Mutations in a nanobody designed against an Rdx family protein

Target, an Rdx family protein: MARVEIEYCVPCGYRNRALQVAEGVLAGLETELDECRLTMGDHGVFVVRLDDEVVFDVSEDEFDVDAIVRTVRRAL

Starting nanobody (VHH): QVQLQESGGGLVQAGGSLRLSCVASGRLPDDTVTVWFRQAPGKERKFVAAINGEETDYAESVKGRFTISRDNAKNTVHLQMNSLKPEDTAVYYCHSFNSYTNEQYWGKGTQVTVSS

Predicted complex (target, then binder):
Amino acid sequence: MARVEIEYCVPCGYRNRALQVAEGVLAGLETELDECRLTMGDHGVFVVRLDDEVVFDVSEDEFDVDAIVRTVRRAL
Amino acid sequence: QVQLQESGGGLVQAGGSLRLSCVASGRLPDDTVTVWFRQAPGKERKFVAAINGEETDYAESVKGRFTISRDNAKNTVHLQMNSLKPEDTAVYYCHSFNSYTNEQYWGKGTQVTVSS
Repeated sequence: MARVEIEYCVPCGYRNRALQVAEGVLAGLETELDECRLTMGDHGVFVVRLDDEVVFDVSEDEFDVDAIVRTVRRAL
Repeated sequence: QVQLQESGGGLVQAGGSLRLSCVASGRLPDDTVTVWFRQAPGKERKFVAAINGEETDYAESVKGRFTISRDNAKNTVHLQMNSLKPEDTAVYYCHSFNSYTNEQYWGKGTQVTVSS
């Protein structure tokens, strides 16, 4: 079954971004998922994974919650 | 509309120092986060350093050599780069965002070239 993880850099101020992604994922996809997990990290990380596969990385793409949620939906 | 402008890049010998600045054209709230990224030709953009209020973080590859700081009176974030290595060669971008309003801003980048 499907599990979303949101790993974020705590000292970089990414907490609210992580919460926004989690809220968007749950609002749209809660019934399709077994888990939505927040993981505290460091060193600039902001990565969203679906079943351990990276579907968003802030180092590679612009932050956009709606786009991230659409990407997760398509990968389900 | 706030705009960011990087400055302080240039050519420097390995072991040298540069000080980058990221200046905002308008006032940014005190809770604005600023992040430096860098991108070498043909490579992915990589995290360098972040400052969020009093908190800072660094990529492992620059820790101990680079220092990020903020001068709120001048709407400026600095990146002091010491003990520069050829592998630090890249275009350096500053990015600022407010996580409560989702406003975000990018600079256009400044080239740093470290010769061996």

The target site comprised helical residues Pro11, Cys12, Tyr14, Asn16 and Arg17, strand residues Cys9 and Phe46, and loop residues Gly13, Asp42 to Gly44, Val58 to Glu60 and Phe63. Initially, the binder's CDR2 lay against target Pro11 to Gly13 and His43, while its CDR3 reached Tyr14, Asn16, Arg17, Gln20 and Phe63. All structures and binding effects were computed rather than measured, and may be mistaken. Each round mutated the template, the best binder so far. Numbering is sequential along each chain, without an antibody scheme.

1. A50I in CDR2, with F97V and Q104L in CDR3, made predicted affinity much lower. Binder Ala50 had rested on target Cys12, Phe97 had packed against Tyr14 and Arg17, and Gln104 had hydrogen-bonded to Arg17 and the Phe63 backbone. No reliable pose emerged, so crowding, lost aromatic packing and lost hydrogen bonds all remained possible causes.

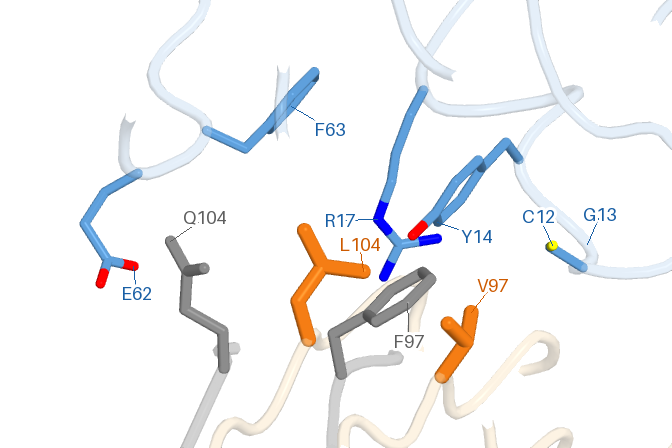
Q104L and F97V near target Tyr14, Arg17 and Phe63, with old side chains gray, new ones orange and target residues blue. These views use one predicted model apiece and draw its polar contacts as dashes; the description keeps to bonds found in a majority of the models.

2. The CDR3 mutations N98S, Y100N and Q104E were predicted to be harmful. Binder Asn98 had lacked a steady contact, whereas Tyr100 had leaned on target Asn16. Glutamate at 104 could in principle have paired with target Arg17, but the pose was too uncertain to tell. The starting design remained the template.

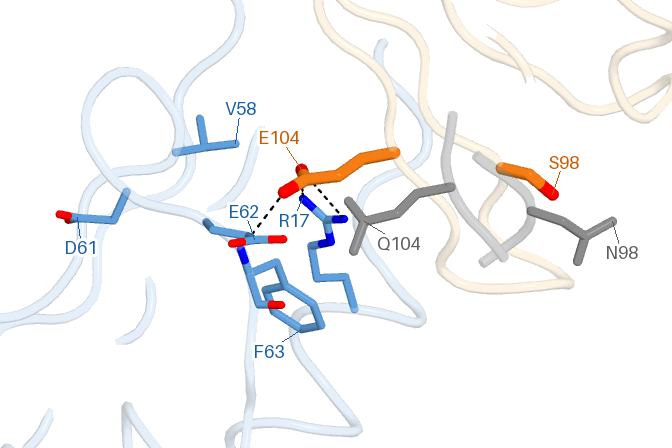
Q104E and N98S near target Arg17, Glu62 and Phe63.

3. With V33P in CDR1 and N102P and Q104W in CDR3, computed binding went up sharply. Binder Trp104 exchanged glutamine's hydrogen bonds for packing against target Tyr14, Arg17, Phe46, Val58 and Phe63. Pro33 settled on target Gly13, which valine had only grazed, while Pro102 gave up a hydrogen bond to Gln20. Burial of the large indole ring among mostly hydrophobic groups was a plausible explanation, though the prolines may also have helped by stiffening their loops. All three mutations entered the template.

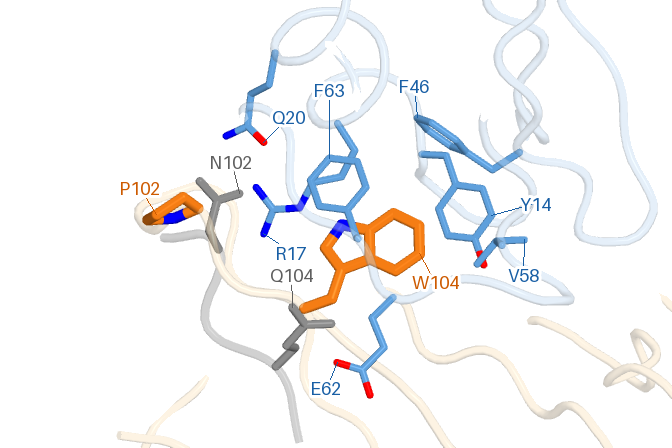
Q104W and N102P with target Tyr14, Arg17, Gln20, Phe46, Val58 and Phe63.

4. T32S in CDR1, Y58F in CDR2 and S99Q in CDR3 left predicted affinity essentially unchanged. Binder position 32 still had no steady contact, and position 58 kept its backbone hydrogen bond to target His43. Gln99 gained a backbone hydrogen bond to target Asn16, with no evident net benefit. The template was retained.

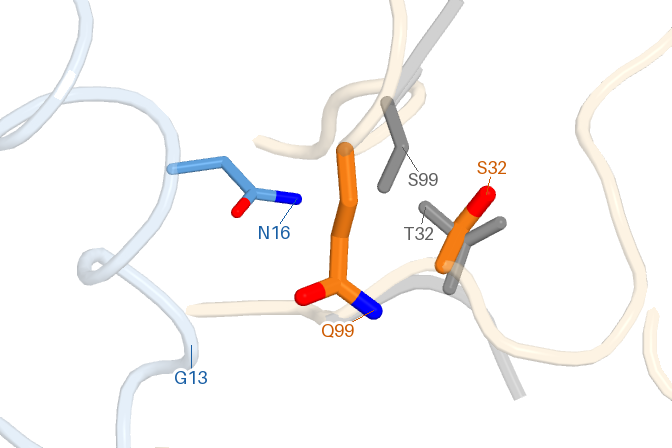
S99Q and T32S with target Gly13 and Asn16.

5. D57N in CDR2, together with H95W and E103G in CDR3, was predicted to destabilize the complex severely. In the template, Asp57 had packed on target Pro11 and His43 and hydrogen-bonded to the latter. Binder His95 had both packed on and hydrogen-bonded to target Tyr14, and the Glu103 backbone had bonded to Arg17. The variant could not be placed reliably, perhaps because tryptophan crowded Tyr14 or glycine loosened the loop.

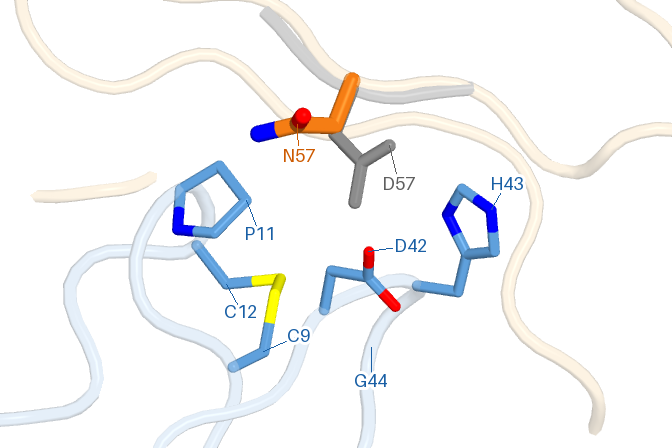
D57N overlaid on the template's pose, near target Pro11, Asp42 and His43.

6. The CDR3 variant N98S, S99Q, E103D was expected to be a stronger binder, and became the template. Binder positions 98 and 103 kept their backbone hydrogen bonds to target Arg17, and Gln99 again bonded through its backbone to Asn16. Framework Phe37 moved from target Val58 to Ser59. The shorter side chains at 98 and 103 may have suited the loop's shape, but no mutation could be credited individually.

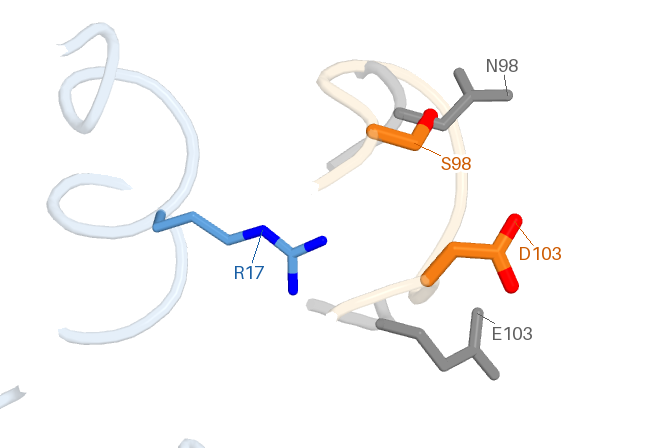
N98S and E103D beside target Arg17.

7. Computed binding went down steeply with S98N, P102D and W104E in CDR3. Binder Glu104 formed a salt bridge with target Arg17, and Asp102 a hydrogen bond with Gln20. However, tryptophan's broad packing disappeared, as did the backbone bond from position 98 to Arg17. The new polar contacts apparently could not make up for these losses.

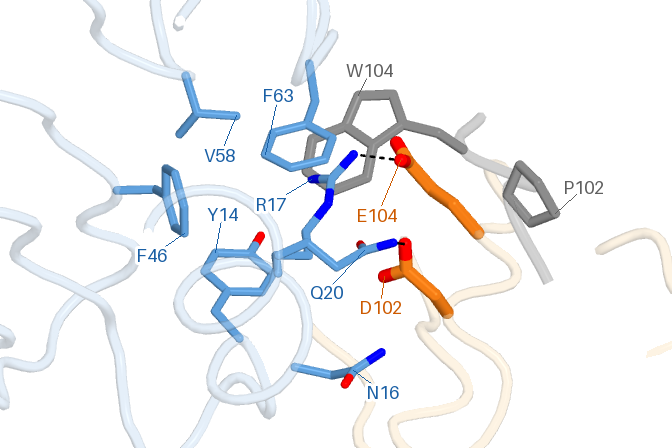
W104E and P102D with target Tyr14, Arg17, Gln20, Phe46 and Phe63.

8. N52T in CDR2, with P102D and W104Q in CDR3, was predicted to be very harmful. Binder Thr52 traded packing on target Cys12 for hydrogen bonds to the Pro11 and Gly13 backbone, while Asp102 bonded to Gln20 and Gln104 to Arg17. The hydrophobic patch around target Phe46 again lost its tryptophan, suggesting that a neutral polar side chain served it little better than a charged one.

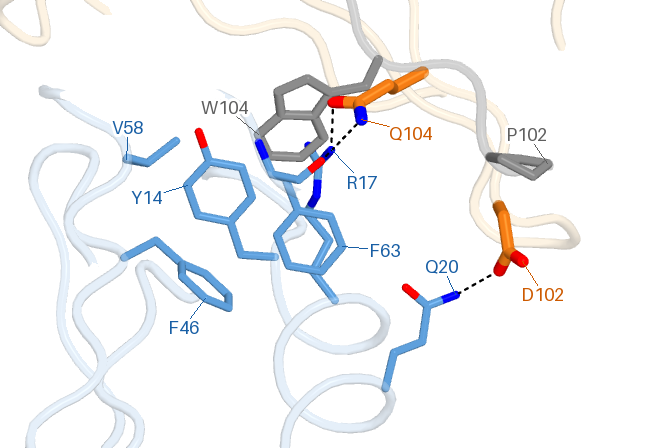
W104Q and P102D with target Tyr14, Arg17, Gln20, Val58 and Phe63.

9. Predicted affinity was higher with T32S in CDR1 and Y58F in CDR2, and both were carried forward. Binder Ser32 made no steady contact, Phe58 preserved the backbone bond to target His43, and Asn52 eased away from target Cys12. These contacts did not explain the gain. The same pair had brought no benefit alongside S99Q in round 4, so its effect may have depended on the surrounding sequence.

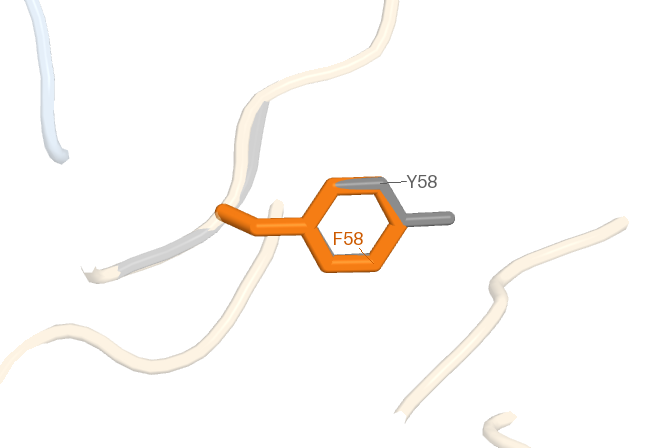
Y58F, with no target residue near enough to be drawn.

10. F58M in CDR2, combined with S98A and T101I in CDR3, gave what was expected to be a far weaker binder. Met58 lost the backbone bond to target His43, and the binder's framework Trp106 left target Val58. Ala98 and Ile101 still bonded through their backbones to target Arg17. The lost aromatic ring or hydroxyl groups may have supported the binder's own loops.

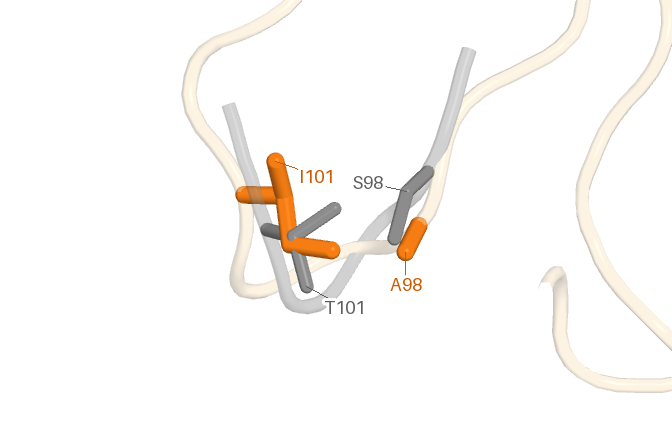
S98A and T101I, with no target residue near enough to be drawn.

11. F97N, Q99L and D103N, all in CDR3, lowered predicted affinity. Binder Asn97 stayed against target Tyr14 and added hydrogen bonds to Arg17 and the Gly13 backbone. Meanwhile, Leu99 lost the backbone bond to target Asn16, and positions 98 and 103 lost theirs to Arg17. The new side-chain bonds seemed a poor exchange for an aromatic ring and those backbone contacts.

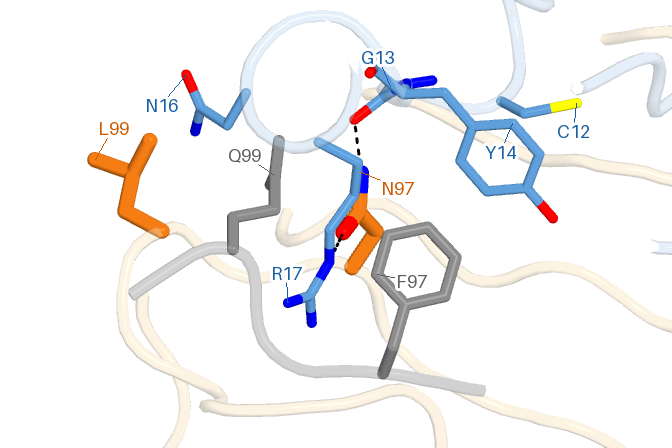
F97N and Q99L near target Gly13, Tyr14, Asn16 and Arg17.

12. N52L in CDR2 and P102F in CDR3 were predicted to destabilize the complex greatly. Both replaced glancing contacts with packing, binder Leu52 on target Pro11 and Phe102 on target Gln20. Yet binder His95 lost its hydrogen bond to Tyr14, and Trp104 lost touch with Phe46. Extra bulk at the edges may have unseated the center of the interface.

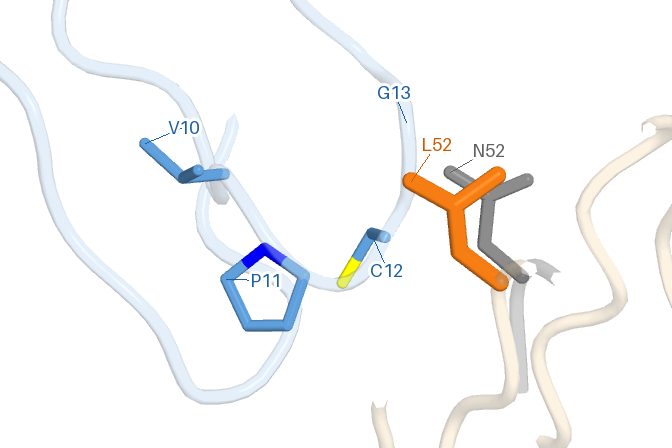
N52L beside target Val10, Pro11, Cys12 and Gly13.

13. After P33R and V35W in CDR1 and N52W in CDR2, computed binding fell markedly. Binder Pro33 had lain on target Gly13, with Val35 and Asn52 just brushing the stretch from Pro11 to Tyr14. No dependable pose was found. Three large side chains probably exceeded the room available over this part of the target.

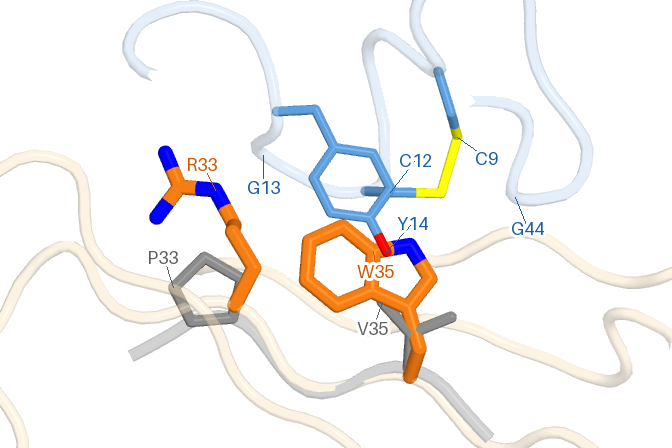
V35W and P33R overlaid on the template's pose, near target Cys12, Gly13 and Tyr14.

14. E55Q in CDR2, with H95N and D103T in CDR3, made predicted affinity far lower. Binder Gln55 still packed on target Pro11, but Asn95 lost both the packing and the hydrogen bond to Tyr14, and Thr103 released Arg17. The pose shifted, taking binder Phe97 off target Gly13 and Tyr14. Together with round 5, this suggested that histidine's size and polarity suited Tyr14, although position 103 changed both times too.

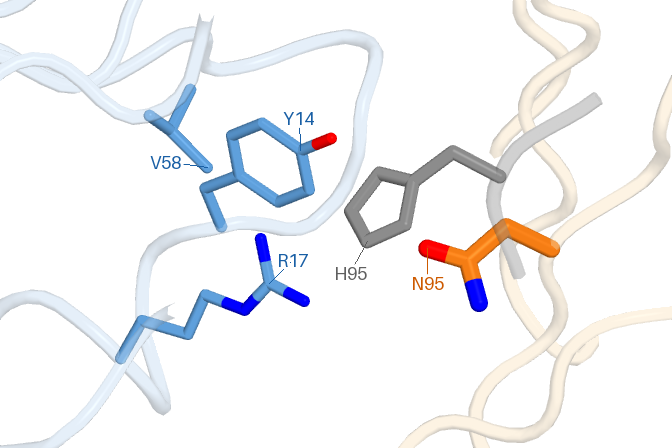
H95N with target Tyr14, Arg17 and Val58.

15. The reversions P33V in CDR1, F58Y in CDR2 and Q99S in CDR3 were predicted to be strongly harmful. Binder Val33 packed on target Cys12 instead of Gly13, Ala50 left Cys12, and Tyr58 lost the backbone bond to His43. Ser99 bonded to the target's Gly13 backbone and packed on Asn16. Since Trp104 was still present, the tryptophan alone appeared insufficient to sustain the predicted gains.

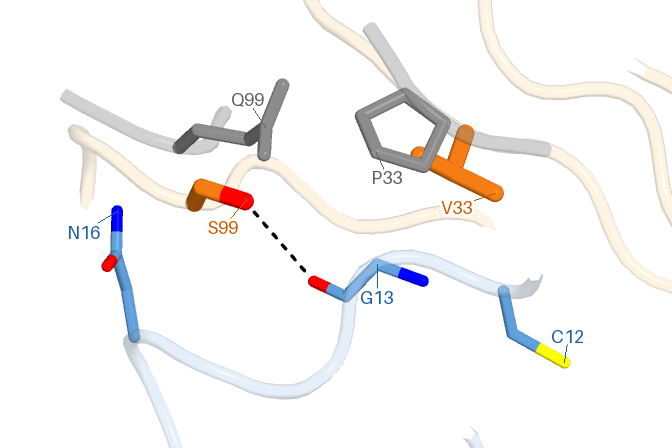
Q99S and P33V near target Cys12, Gly13 and Asn16.

16. F58Y in CDR2, with P102D and W104E in CDR3, produced a design expected to be a much weaker binder. Tyr58 kept its backbone bond to target His43. As in round 7, binder Asp102 bonded to target Gln20 and Glu104 paired with Arg17, at the cost of tryptophan's packing. Binder Ser98 and Thr101 also lost their backbone bonds to Arg17.

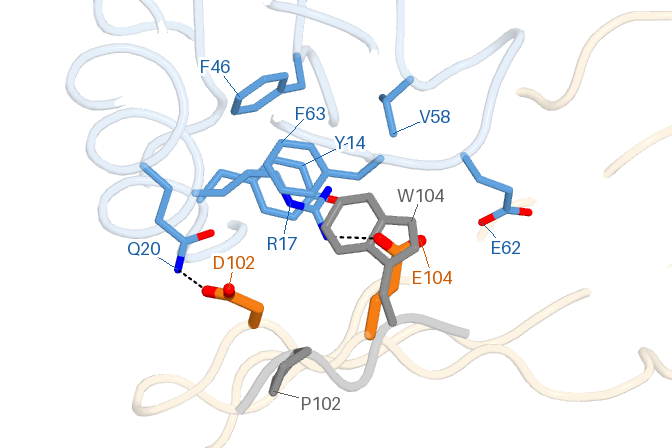
W104E and P102D near target Arg17, Gln20, Phe46, Val58 and Phe63.

The best design was the round 9 template, carrying T32S, V33P, Y58F, N98S, S99Q, N102P, E103D and Q104W. Its interface was modelled with confidence, and its predicted affinity was far higher than at the start.

Final nanobody: QVQLQESGGGLVQAGGSLRLSCVASGRLPDDSPTVWFRQAPGKERKFVAAINGEETDFAESVKGRFTISRDNAKNTVHLQMNSLKPEDTAVYYCHSFSQYTPDWYWGKGTQVTVSS

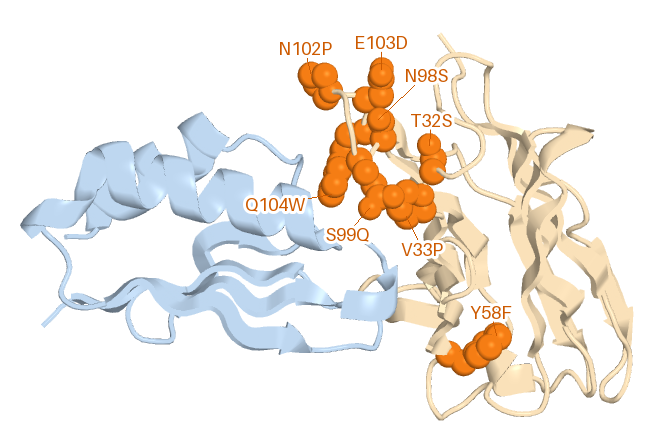
The final complex, with the target pale blue, the binder pale orange and side chains that differ from the start as orange spheres.

Overall, the predictions favored a large aromatic side chain at binder position 104, covering target Tyr14, Arg17, Phe46, Val58 and Phe63, with proline at 102. Because these positions changed together whenever tryptophan was gained or lost, their contributions were not separated. Target Tyr14 was best served by binder His95 and Phe97, and target Asn16 and Arg17 by the CDR3 backbone at Ser98, Gln99, Thr101 and Asp103. Compact binder residues, Pro33 and Ala50, suited target Gly13 and Cys12, while binder Asp57 and the Phe58 backbone held target His43.

The predictions disfavored combinations that added bulk over target Pro11 to Gly13, replaced His95 or Phe97, or traded Trp104 for a polar side chain, even one forming a salt bridge with target Arg17. Added hydrogen bonds did not compensate when the aromatic packing and CDR3 backbone contacts were lost.